Interviewer: An aspartate sits on a loop at this site on HicA, a toxin from Chloroflexota. The binder is an antibody Fv.

The target: MTGLPPLKVREVVKGLQTLGFEKIRQKGGHAIFHHQDCRRALIPIHPAKTVSPYLLSDILKHLEIEENEFLRAAGRR

The starting design: VH: QVQLQESGPGLVKPSETLSLTCTVSGFPVSKAPWHWVRQAPGKGLEWLGVISPELDTNYNTPFTSRLTISVDTSKNQFSLKLSSVTAADTAVYYCARARGSSLDHWGQGTLVTVSS VL: EIVLTQSPDFQSVTPKEKVTITCRASQSVNILLHWYQQKPDQSPKLLIKHVSTLLSGIPSRFSGSGSGTDFTLTINSLEAEDAATYYCQQLFRSPNTFGQGTKLEIK

How are variants compared?

Designer: Structures and outcomes alike are computed, with nothing measured. Each trial is compared with the template, the best design so far. Numbering is sequential along each chain; binder residues carry VH or VL, and the rest are HicA's.

Interviewer: Take VH P33→R, in CDR-H1, where proline rests against R39.

Designer: It comes out far ahead in the prediction and becomes the template. Arginine forms salt bridges with D37 and E64, and the VH G100 backbone gains a hydrogen bond to E64. These gains probably outweigh repulsion from R39 and a lost contact between VH S52 and C38.

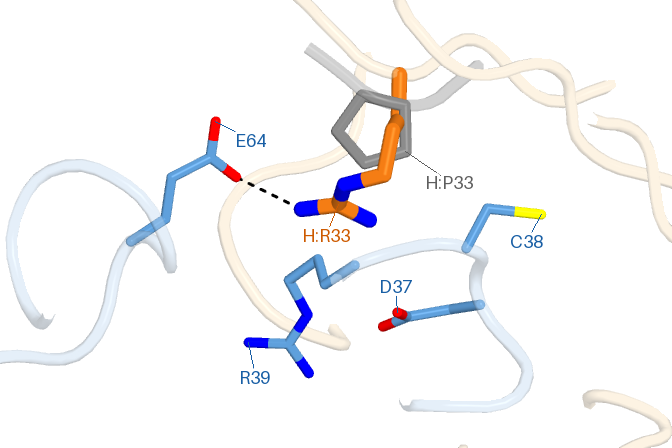
VH P33→R, with the old side chain gray, the new one orange, and target D37, C38, R39 and E64 blue. Here and below, any dashes link polar atoms that lie close in one sampled model; the discussion ignores those that don't recur across predictions.

Interviewer: And VL S94→H with VL N96→S, in CDR-L3? The original serine touches Q36 and hydrogen-bonds to it through its backbone; the asparagine has no steady contact.

Designer: The pair is more likely to bind, by the model, and is carried forward. Histidine lies against Q36 without that bond, and the new serine grazes Q36. Neighbouring contacts with D37 and L19 disappear, so the gain is unexplained, and neither change can claim it alone.

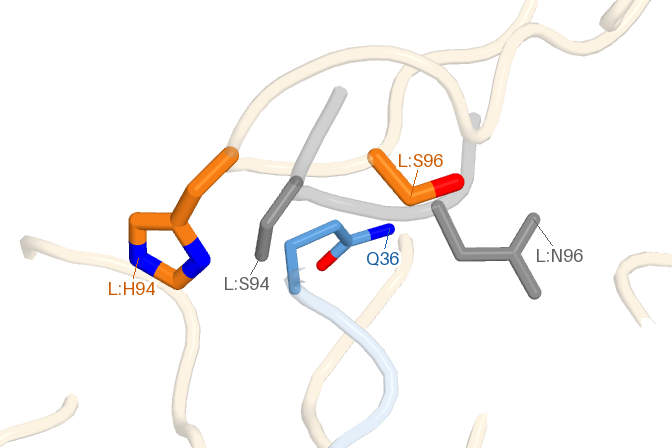
VL S94→H and VL N96→S beside target Q36.

Interviewer: What about VH R33→K? Arginine touches D37 and R39 and pairs with E64.

Designer: Lysine falls behind in the prediction. It keeps those contacts, but VH D56 loses its salt bridge to R40. Arginine's reach and shape may matter beyond its charge.

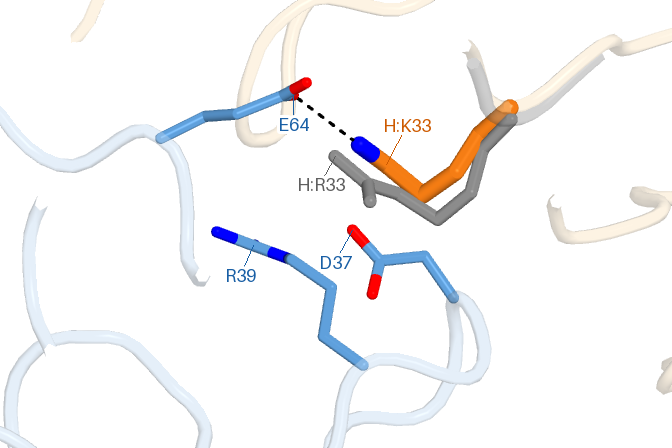
VH R33→K with target D37, R39 and E64.

Interviewer: In CDR-L1, VL L32→F replaces a leucine lying against L19.

Designer: The prediction puts it far behind. Phenylalanine still meets L19 and contacts with D37 appear elsewhere, but VL N30 leaves T18, VL I31 leaves L19, and VL H50 loses its hydrogen bond to E69. The ring probably crowds this patch.

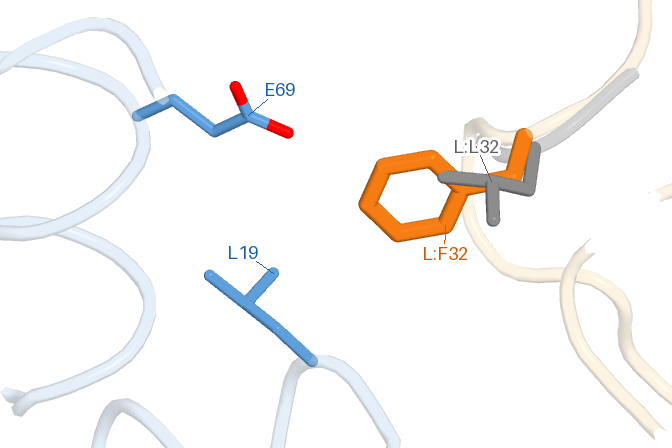
VL L32→F near target L19 and E69, with the old binder laid onto the new pose.

Interviewer: How does VL S52→M fare, in CDR-L2? Serine only brushes R72.

Designer: It is about level in the prediction, so serine stays. Methionine makes fuller contact with R72, perhaps too peripheral to matter.

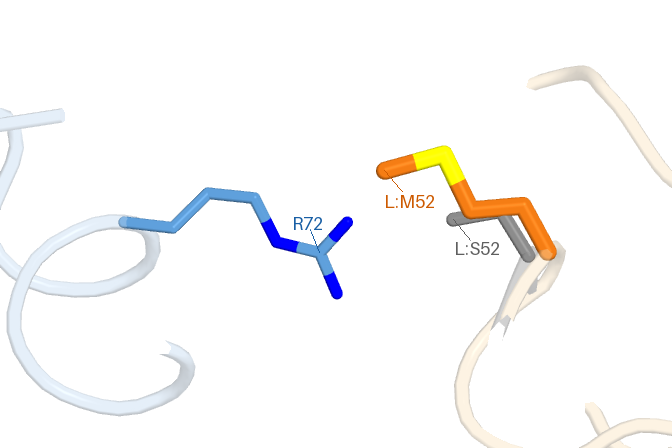
VL S52→M beside target R72.

Interviewer: And VH V50→K, in CDR-H2, where valine sits against D37?

Designer: It is far less likely to bind, by the model. The predicted arrangement is too uncertain to read contacts from. Possibly a long, charged side chain cannot fit here, even beside an acid.

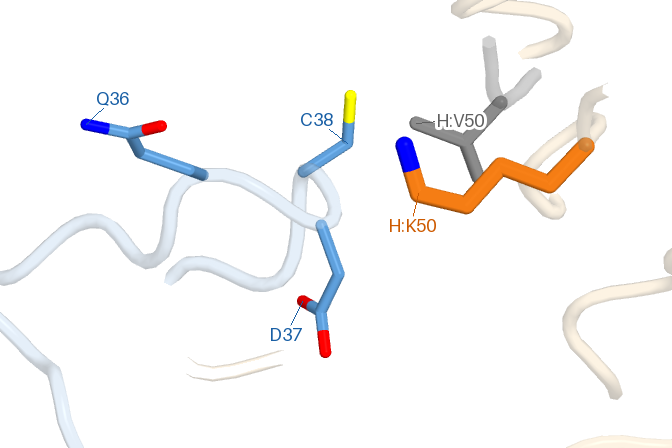
VH V50→K with target Q36, D37 and C38.

Interviewer: VH E54→W in CDR-H2 comes with VH S101→Y in CDR-H3. Glutamate skims R40 and H62, and serine skims D37 and R39.

Designer: The prediction hardly moves, and neither is kept. Tryptophan meets H62, while tyrosine touches L19, H35 and R39 and hydrogen-bonds to the L19 backbone. Other bonds appear too, but VH D56 leaves C38 and VL I31 leaves L19, so gains and losses may cancel.

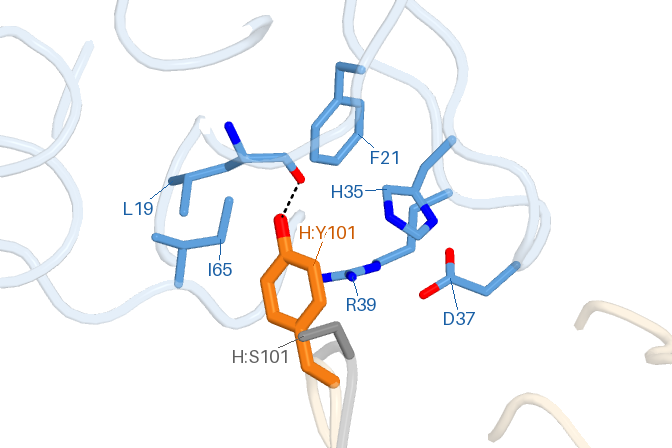
VH S101→Y among target L19, H35, D37 and R39.

Interviewer: What does VL H94→Y do, given that histidine lies against Q36?

Designer: It comes out behind in the prediction. Tyrosine also meets Q36, and the VL S96 backbone gains a hydrogen bond to that residue. The contacts don't explain the drop.

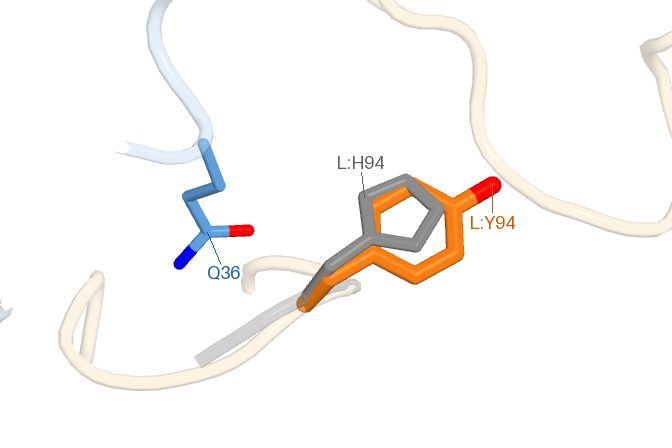
VL H94→Y beside target Q36.

Interviewer: And VH R33→I with VL H94→L? Arginine contacts D37, R39 and E64; histidine contacts Q36.

Designer: Together they land far behind in the prediction. Isoleucine retains only R39, and VH V50 leaves D37, although leucine touches Q36 with an added backbone hydrogen bond and VH R99 pairs with E64. Losing the arginine is a plausible cause, but this trial doesn't isolate it.

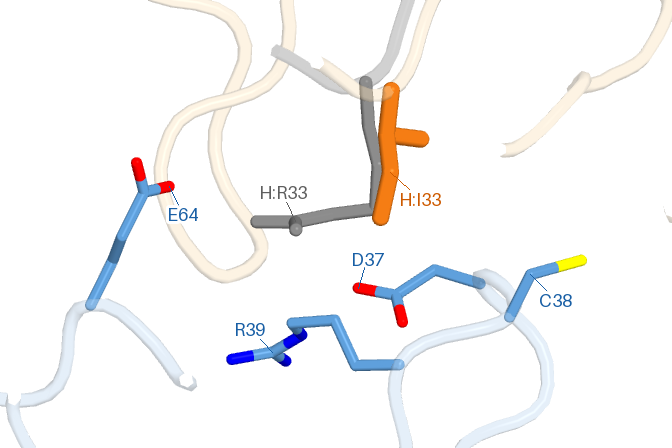
VH R33→I with target D37, C38, R39 and E64.

Interviewer: In CDR-L3, VL F92→R replaces a ring resting on G20.

Designer: By the model, binding is less likely. Arginine only grazes Q17, G20 and Q36, and VL N30 leaves T18, though VL H94 gains a backbone bond to Q36. Glycine leaves its backbone exposed, which probably suits a broad, flat ring.

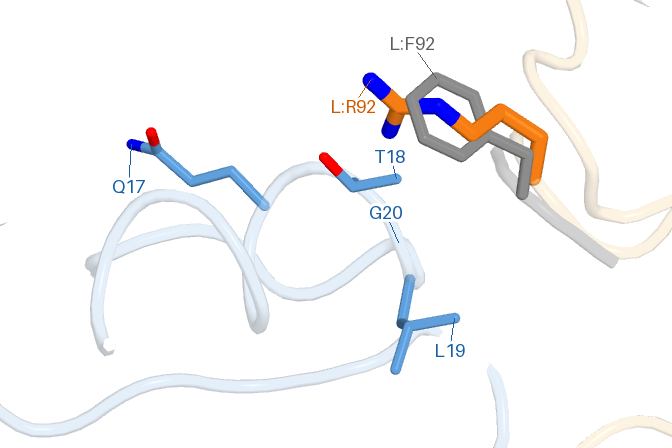
VL F92→R near target Q17, T18, L19 and G20.

Interviewer: Next door is VL L91→A. Leucine touches Q36, and its backbone hydrogen-bonds to H35.

Designer: Alanine moves ahead in the prediction and joins the template. Its backbone bonds to Q36 instead. A smaller side chain may let the loop settle more comfortably, and a backbone bond needs no bulk.

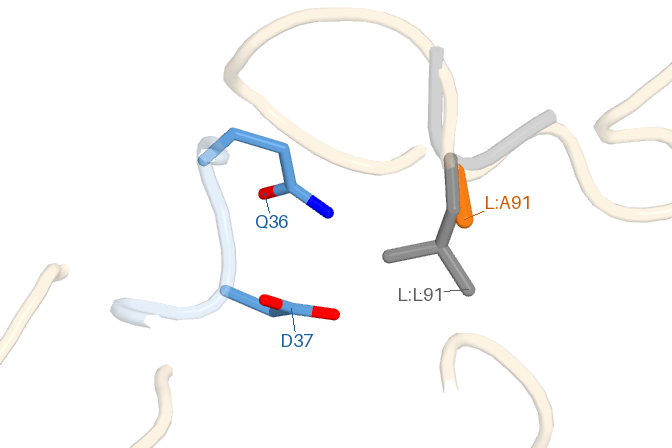
VL L91→A beside target Q36 and D37.

Interviewer: What about VL F92→H, a different ring where phenylalanine covers G20?

Designer: That trails the template in the prediction. Histidine merely brushes Q17, G20 and Q36. VL A91 bonds to H35, but VL R93 loses its hydrogen bond to the G20 backbone. As with arginine, a more polar side chain seems to cover this surface poorly.

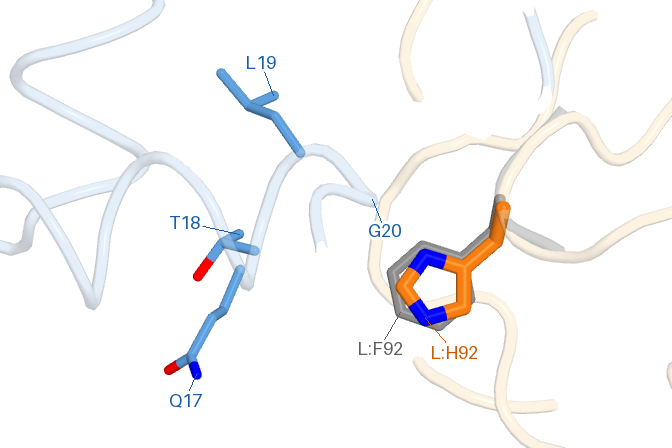
VL F92→H near target Q17, T18, L19 and G20.

Interviewer: And VL H50→R, in CDR-L2? Histidine hydrogen-bonds to E69.

Designer: It is about as likely to bind, by the model, so histidine stays. Arginine lies along E69 and forms a salt bridge, apparently a fair swap for the hydrogen bond.

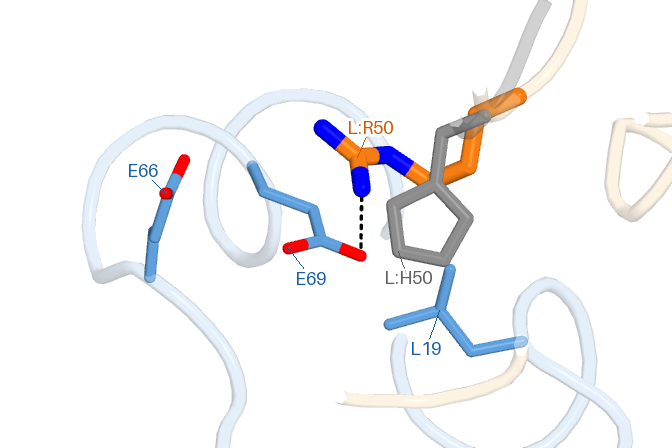
VL H50→R with target L19, E66 and E69.

Interviewer: VH G100→I, in CDR-H3, replaces the glycine whose backbone bonds to E64.

Designer: Isoleucine comes out behind in the prediction. It touches E64, but the hydrogen bond is gone. Glycine's small size or flexibility probably lets the backbone approach the acid.

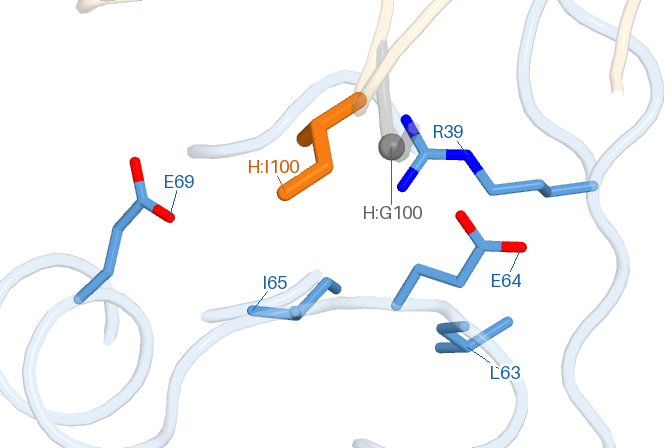
VH G100→I among target R39, L63, E64, I65 and E69.

Interviewer: What happens with VH R33→P on this template? Arginine touches R39 and pairs with E64.

Designer: The design becomes far less likely to bind, by the model. Proline scarcely reaches D37 and the salt bridge vanishes, though VH S52 regains C38. That supports a major role for arginine's reach to E64.

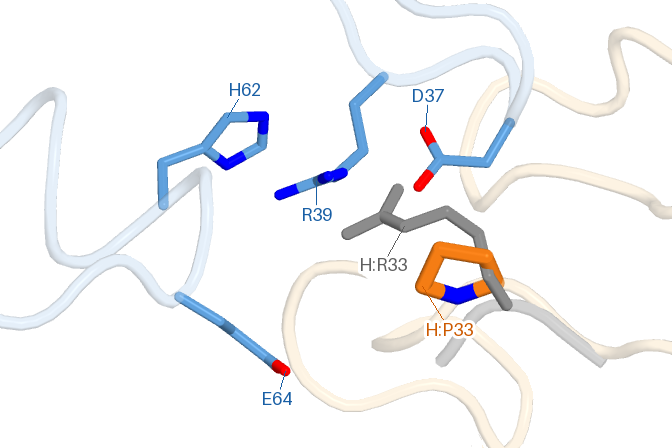
VH R33→P with target D37, R39, H62 and E64.

Interviewer: And VH V50→H with VL H50→N? Valine sits against D37; the outgoing histidine bonds to E69.

Designer: The prediction places the pair behind. Asparagine keeps the E69 bond, the new histidine touches D37 and bonds to its backbone, and further backbone bonds form. However, VL R93 loses its bond to G20 and its close fit against E22. That may be the cost, but neither change can be singled out.

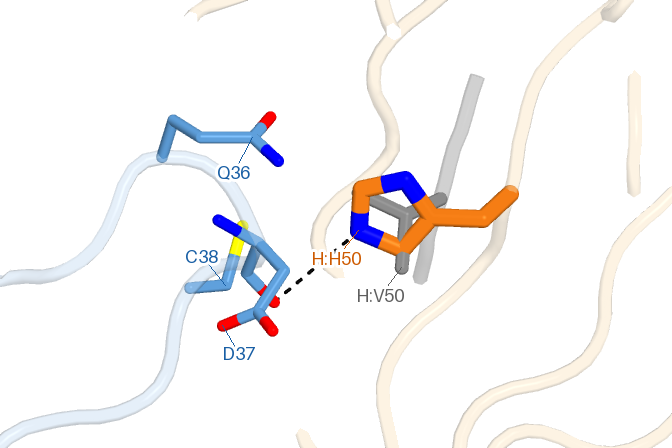
VH V50→H with target Q36, D37 and C38.

Interviewer: How about VH R99→K, in CDR-H3, where arginine just grazes E64?

Designer: The two roughly tie in the prediction, and arginine stays. Lysine's contact is equally faint, so the swap probably disturbs little.

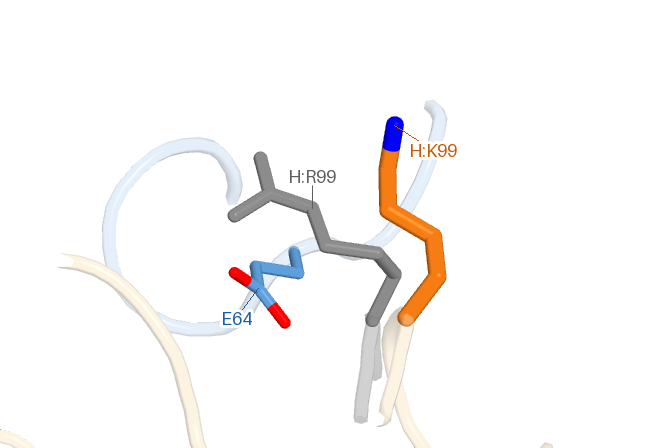
VH R99→K beside target E64.

Interviewer: And VL L32→V, at the leucine against L19?

Designer: Valine comes out ahead in the prediction and is kept. It still meets L19, the VL H50 backbone gains a hydrogen bond to R72, and the VL A91 backbone bond shifts from Q36 to H35. Considering phenylalanine's result, less bulk here probably lets the surrounding loops sit closer.

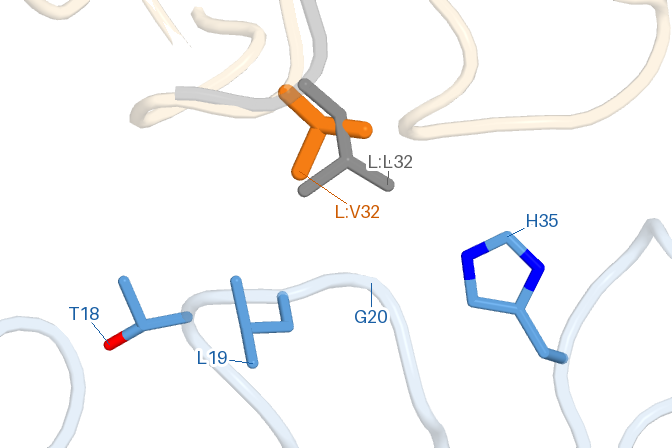
VL L32→V among target T18, L19, G20 and H35.

Interviewer: Which design is best overall?

Designer: The one carrying VH P33→R, VL L32→V, VL L91→A, VL S94→H and VL N96→S. It is far ahead of the start in the prediction, with a confidently modelled interface.

Its sequence: VH: QVQLQESGPGLVKPSETLSLTCTVSGFPVSKARWHWVRQAPGKGLEWLGVISPELDTNYNTPFTSRLTISVDTSKNQFSLKLSSVTAADTAVYYCARARGSSLDHWGQGTLVTVSS VL: EIVLTQSPDFQSVTPKEKVTITCRASQSVNIVLHWYQQKPDQSPKLLIKHVSTLLSGIPSRFSGSGSGTDFTLTINSLEAEDAATYYCQQAFRHPSTFGQGTKLEIK

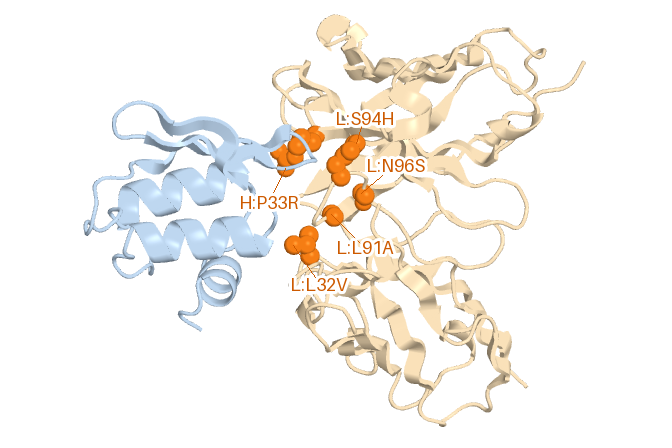
The final complex, with the target pale blue, the binder pale orange and side chains that differ from the start as orange spheres.

Interviewer: So what does this target want from a binder?

Designer: The predictions favor arginine at VH 33 and glycine at VH 100, both engaging E64. Along Q36 to R40, they favor compact VH V50 against D37, supported by VH N58 bonding to the Q36 backbone and VH D56 pairing with R40.

Around L19 and G20, they favor nonpolar side chains of fitting size: VL I31, a small valine at VL 32 and phenylalanine at VL 92. Alanine suffices at VL 91, where the backbone does the bonding. VL R93 and VL K49 supply positive charges for E22 and E66, and either histidine or arginine at VL 50 serves E69.

They disfavor replacing VH R33, even with lysine, as well as lysine at VH 50, bulk at VL 32 or VH 100, polar replacements at VL 92 and tyrosine at VL 94. Extra contacts alone do not reliably improve predicted binding.